User: The target is a pyridoxamine 5'-phosphate oxidase N-terminal domain-containing protein from Candidatus Omnitrophota: MIFEAGMGYLATCDADQPRVRAMMPVMGDDGRLLAATFPATKKIGQIAKNPKVEVCFVDRKLSHCRIEGKASVSQEQALKEELWNKQMMLRQFFSGPEDPAFILIVIVPSRISLMNIGDKGYTEVPLA
The starting binder is a nanobody, numbered sequentially along its chain: QVQLVESGGGLVQAGGSLRLSCAASGFTFSYRVVHWYRQAPGKEREWVAAINVDDGYTHYADSVKGRFTISRDNAKNTVYLQMNSLKPEDTAVYYCNVLPGGDEPFFPSYWGQGTQVTVSS
Where does it sit?

Model: Over the target's F38–T41 loop and neighbouring K42. Binder CDR2 grips target A40 and K42, while framework W47 rests on target P39, P100 and A101. Every structure and binding effect here is computed, not measured.

User: In CDR3, L99 lies against target F38 and P105 has no stable contact. What's the predicted outcome of L99→P + P105→F?

Model: A reduction. P99 still meets target F38, and F105 reaches a hydrophobic patch including M24, F93 and F94. Proline at 99 may distort the loop enough to outweigh that.

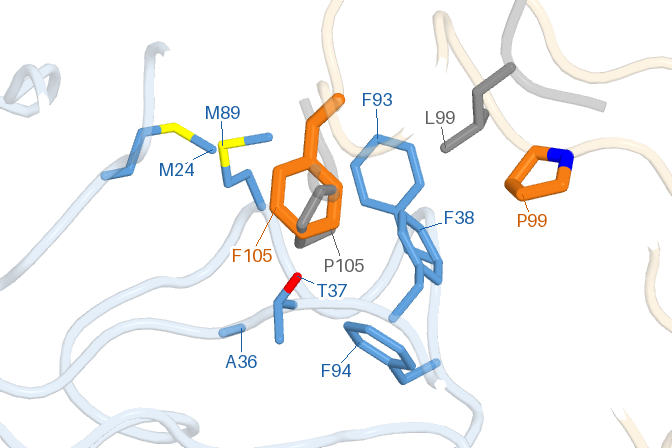
L99→P + P105→F near target M24, F38 and F93, with old side chains gray, new ones orange and target residues blue. These views use one predicted model apiece and draw its polar contacts as dashes; some don't hold up in repeat predictions, and the text doesn't count them.

User: In CDR2, A50 grazes target P39 and A40, and Y57 rests on A40. What affinity change is expected for A50→P + Y57→W?

Model: A large decrease, with no reliable placement of the binder. Proline may disrupt its strand, or tryptophan may be too bulky.

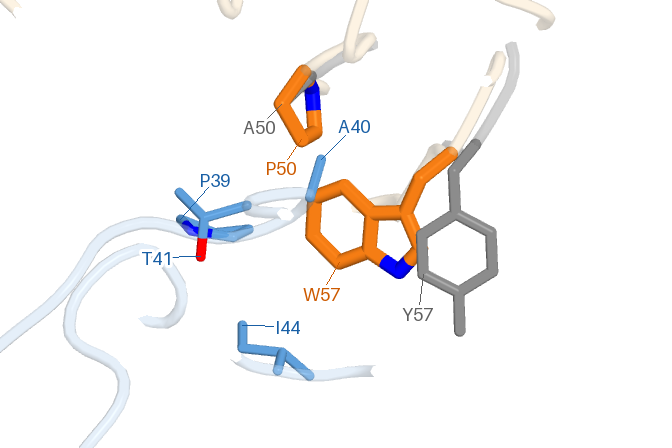
A50→P + Y57→W overlaid on the earlier pose, near target P39 and A40.

User: Binder H59 hydrogen-bonds to target A40's backbone, beside Y57; F106 and F107 brush target M7 and F93 respectively. Is Y57→G + H59→Y + F106→Y + F107→V worth keeping?

Model: No, predicted binding declines sharply and the pose becomes uncertain. Changing both CDR2 residues plausibly loosens the hold on target A40.

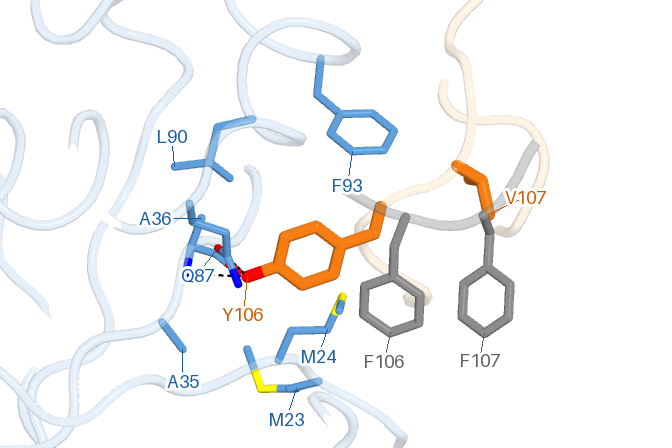
F106→Y + F107→V near target M23, M24 and F93.

User: Binder D54 forms a salt bridge with target K42, P105 is free and F107 skims target F93. Is D54→T + P105→R + F107→Y favourable?

Model: No, it is predicted to be strongly unfavourable, with no dependable pose. Removing an acid and adding arginine probably suits this lysine-bearing site poorly.

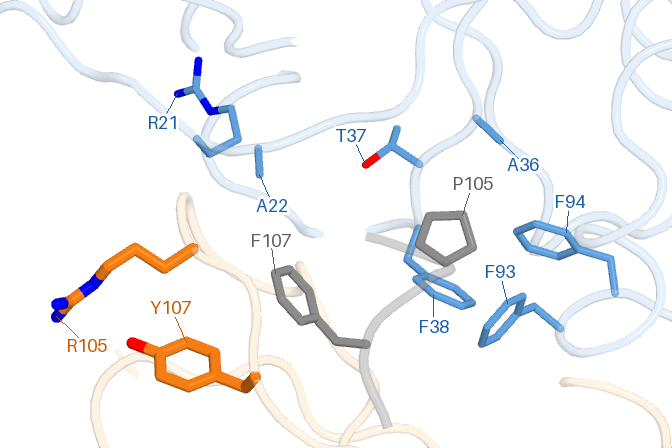
P105→R + F107→Y overlaid on the earlier pose, near target R21, F38 and F93.

User: Binder I51 grazes target A40, L99 meets F38, D103 brushes T41 and K43, and P105 is free. What comes of I51→Y + L99→F + D103→K + P105→I?

Model: A large predicted reduction, and no convincing complex. Lysine near target K43 could be repelled, though the added bulk could also be responsible.

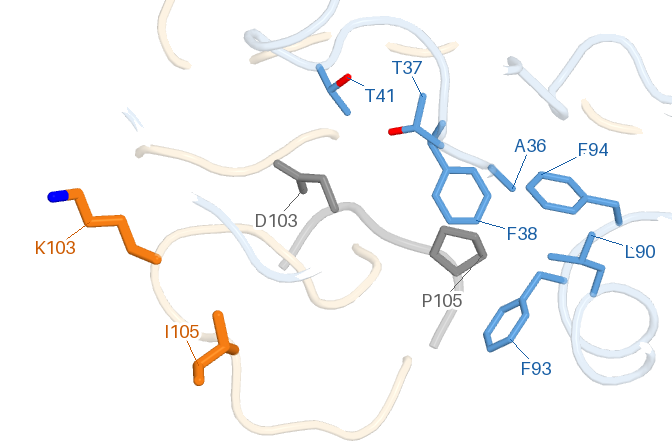
D103→K + P105→I overlaid on the earlier pose, near target F38, T41 and F93.

User: Binder Y57 covers target A40, L99 meets F38, and E104 has no lasting partner. What affinity change is expected for Y57→F + L99→H + E104→D?

Model: An increase, so this variant becomes the running best. F57 and H99 keep those contacts, while D104 hydrogen-bonds to target T37 and forms a salt bridge with K43. The shorter acid may seat the loop better, though no substitution is tested alone.

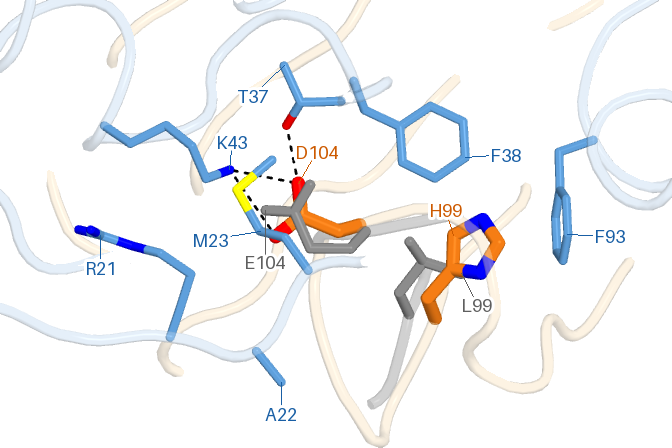
L99→H + E104→D near target T37, F38 and K43.

User: Binder P105 now lies on target A36–F38, F93 and F94, and D103 skims F38 and T41. Is D103→P + P105→F worth keeping?

Model: No, modelled binding declines. P103 meets target F93, but F105 finds no stable contact. Together they may reshape the loop and vacate much of the patch.

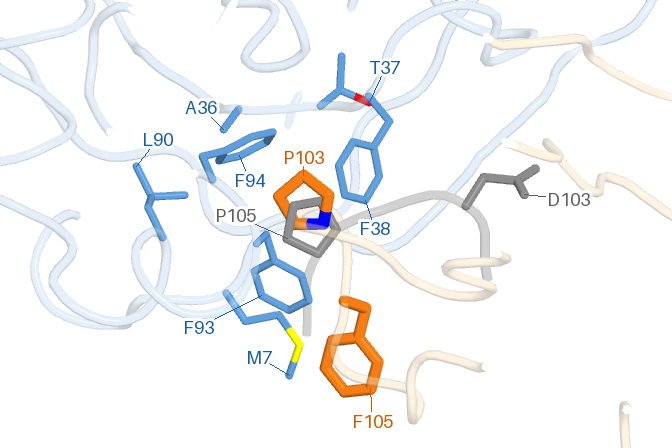
D103→P + P105→F near target F38, F93 and F94, with the old binder overlaid on the new pose.

User: In CDR1, V33 sits on target A40 and T41. Binder I51, D55 and D103 lightly touch target A40, K42 and F38/T41 respectively. Is V33→L + I51→V + D55→E + D103→E favourable?

Model: No, the prediction is unfavourable. Both glutamates reach target K42, but L33 trades T41 for F38, and V51 loses contact. Leucine may fit the loop less snugly than valine.

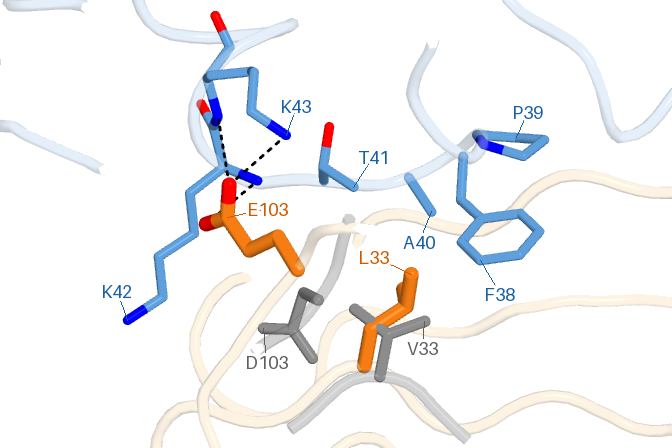
V33→L + D103→E near target F38, A40, T41 and K42.

User: Binder G102 has no steady partner, and P105 occupies the patch around target F38. What's the predicted outcome of G102→D + P105→F?

Model: An improvement, giving a new running best. D102 forms salt bridges with target R21 and K43 and hydrogen-bonds to the K42 and K43 backbone. F105 covers the patch, adding target M89, and D104 gains a bond to F38's backbone. Since F105 also appears in losing variants, it may need this acidic anchoring.

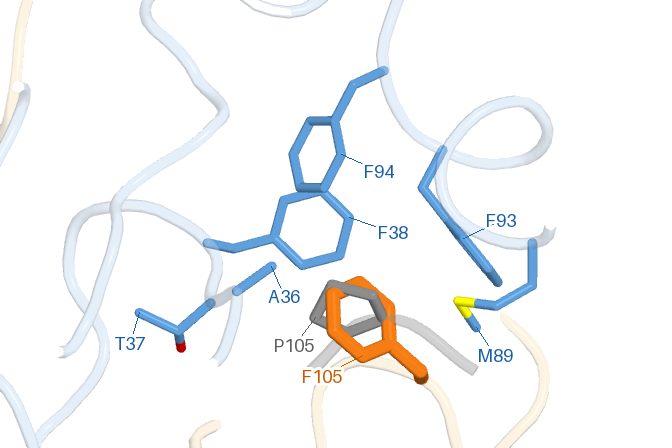
P105→F near target F38, M89, F93 and F94.

User: Binder H99 meets target F38, D103 brushes R21 and A22, and P100 and F107 make no lasting contact. What affinity change is expected for H99→R + P100→E + D103→P + F107→G?

Model: An increase, and all four carry forward. R99 stays on target F38, P103 settles on A22, and E100 and G107 remain free. D102 loses its backbone bonds, so the contacts don't readily explain the gain; loop shape might.

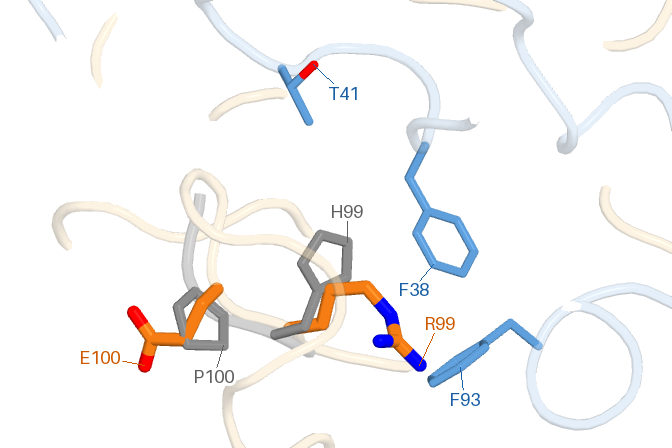
H99→R + P100→E near target F38, T41 and F93.

User: Binder A50 grazes target P39 and A40, and I51 grazes A40. Is A50→V + I51→L worth keeping?

Model: No, predicted binding declines steeply. V50 presses on both target residues and L51 touches neither. Binder V33 loses target A40 and T41, and F57 loses I44, suggesting that valine wedges the surfaces apart.

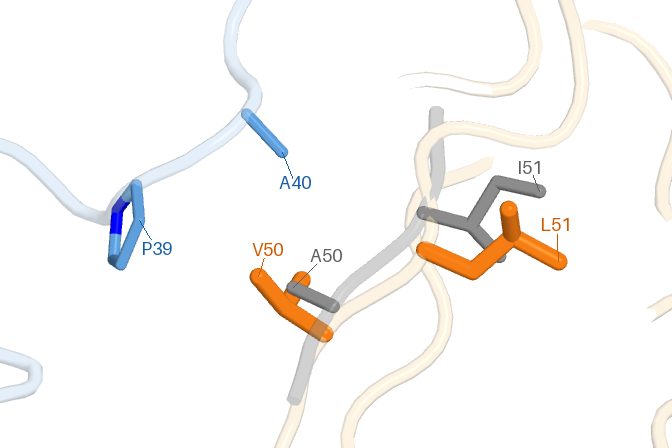
A50→V + I51→L near target P39 and A40.

User: Binder D104 bonds to target T37, F38 and K43, while F105 fills the hydrophobic patch. Is D104→G + F105→L favourable?

Model: No, it is modelled as unfavourable, and the pose moves. G104 makes only glancing contacts, and L105 slides to target M7, A22 and M24. Binder D102 picks up target T37 but leaves R21. Losing both acid and ring probably unseats CDR3.

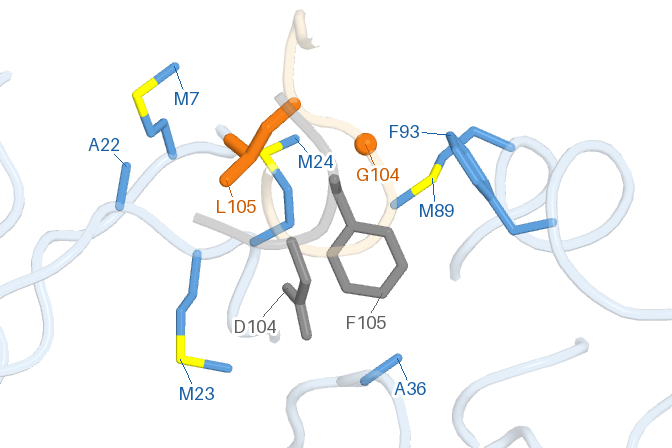
D104→G + F105→L near target M7, A22, M24 and F93.

User: Binder F57 rests on target A40 and I44, R99 on F38, and F106 on M7 and A22–M24. What comes of F57→I + R99→W + F106→I?

Model: A large predicted reduction. W99 adds target F93, but I57 only skims A40, I106 keeps just M7, and binder H59 loses target I44. Weaker CDR2 packing may matter, as may tryptophan's bulk.

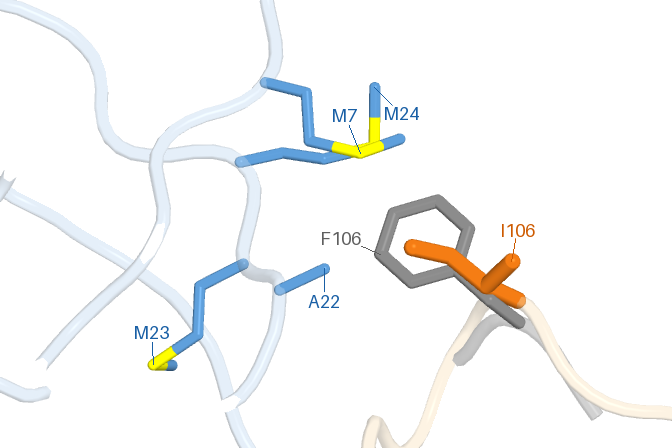
F106→I near target M7 and A22–M24.

User: Binder D54 pairs with target K42, D104 holds T37, F38 and K43, and F105 sits in the patch. What affinity change is expected for D54→S + D104→E + F105→L?

Model: A decrease. S54 offers target K42 a hydrogen bond instead of a salt bridge. E104 keeps K43 but leaves T37 and F38, and L105 touches only A22. The longer acid and smaller hydrophobe seem to fit less well.

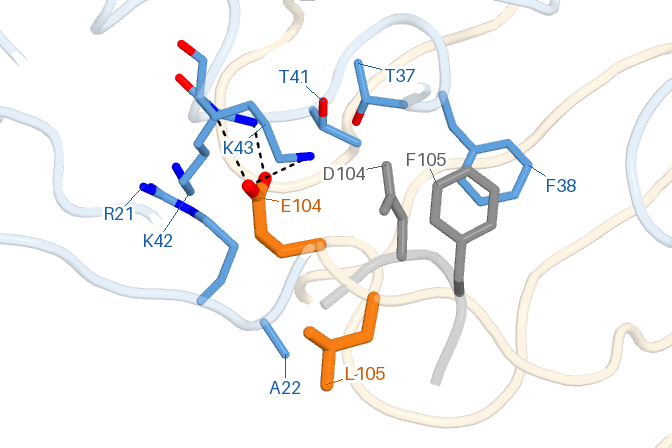
D104→E + F105→L near target A22, T37, F38 and K43.

User: Binder V33 meets target A40 and T41, D55 brushes K42, and F105 and F106 cover hydrophobic surface. Is V33→K + D55→P + F105→R + F106→I worth keeping?

Model: No, computed binding declines greatly, leaving no trustworthy pose. Positive charges probably make poor replacements for packed nonpolar side chains.

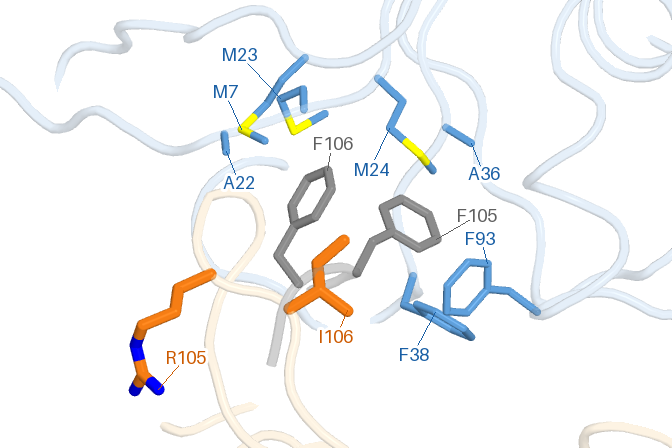
F105→R + F106→I overlaid on the earlier pose, near target M24, F38 and F93.

User: Binder A50 skims target P39 and A40, N52 bonds to A40's backbone, and F106 lies on M7 and A22–M24. Is A50→G + N52→D + F106→Y favourable?

Model: No, it is predicted to be unfavourable. Y106 keeps those contacts, G50 grazes only A40, and both D52 and D55 form salt bridges with target K42. The lost backbone bond may be worth more than the extra charge pairing.

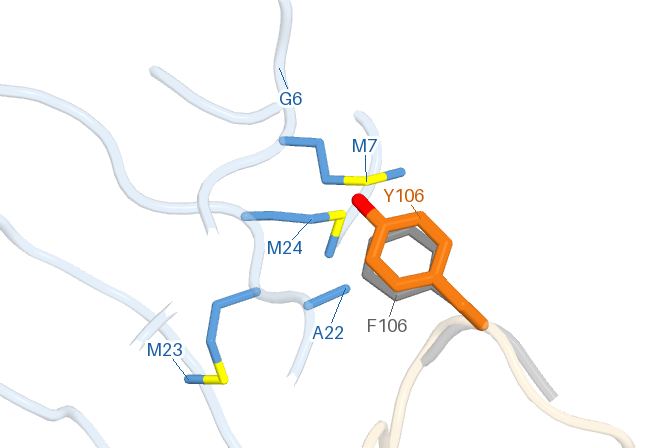
F106→Y near target M7 and A22–M24.

User: Binder G101 brushes target T41 and K43, P103 rests on A22, and F106 on M7 and A22–M24. What's the predicted outcome of G101→N + P103→A + F106→S?

Model: No meaningful shift, so the running best stays. A103 and S106 lose contact, but N101 bonds to target K42's backbone and D102 regains its backbone bonds. Polar gains may offset the lost packing.

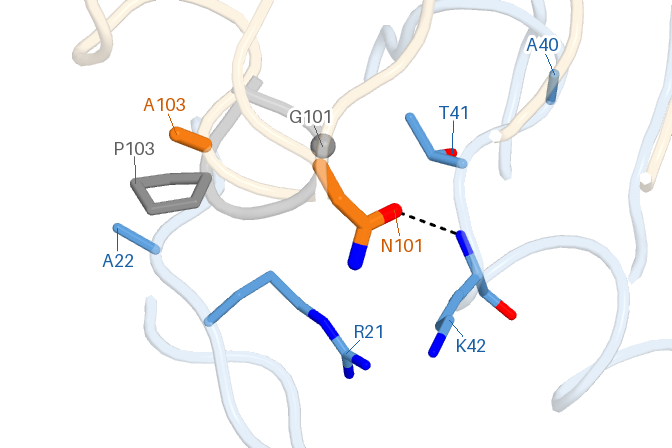
G101→N + P103→A near target A22, T41 and K42.

User: Binder D54 pairs with target K42, and G101 skims T41 and K43. What affinity change is expected for D54→N + G101→K?

Model: A large decrease. N54 hardly reaches target K42, and K101 puts a positive charge beside it. Attraction has probably given way to repulsion.

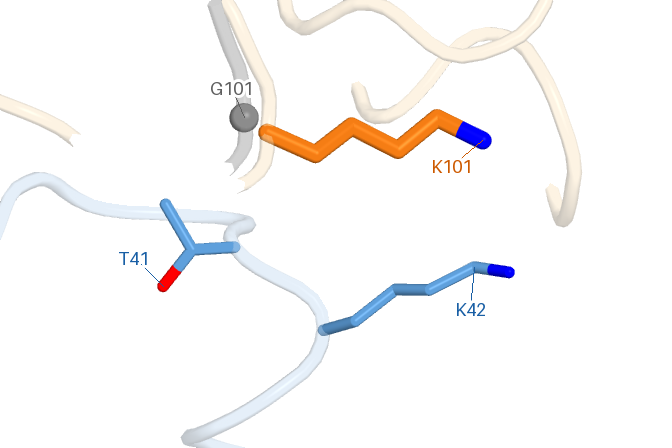
G101→K near target T41 and K42.

User: Which design is best overall?

Model: The one carrying Y57→F + L99→R + P100→E + G102→D + D103→P + E104→D + P105→F + F107→G. It is predicted to bind far better than the start, with a confidently modelled interface: QVQLVESGGGLVQAGGSLRLSCAASGFTFSYRVVHWYRQAPGKEREWVAAINVDDGFTHYADSVKGRFTISRDNAKNTVYLQMNSLKPEDTAVYYCNVREGDPDFFGPSYWGQGTQVTVSS

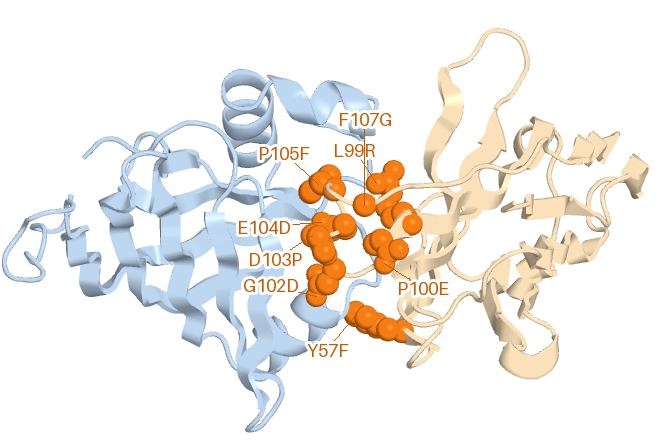
The final complex, with the target pale blue, the binder pale orange and side chains changed from the start as orange spheres.

User: What does this target want from a binder?

Model: The predictions favour acids facing its basic residues: binder D54 for target K42, D102 for R21 and K43, and the short D104 for K43, T37 and F38's backbone. With those in place, they favour an aromatic F105 in the patch around target F38, F93 and F94. Binder F106 extends the packing, but its loss can apparently be offset.

Around target P39 and A40, they favour a close fit from binder V33, W47, a small A50 and an aromatic 57, with N52 and H59 bonding to A40's backbone.

They disfavour new positive charges near target K42 and K43 or in the hydrophobic patch, extra bulk at binder 33 or 50, and loss of the acids at 54 or 104. Because every variant combines substitutions, each single-position preference remains an inference.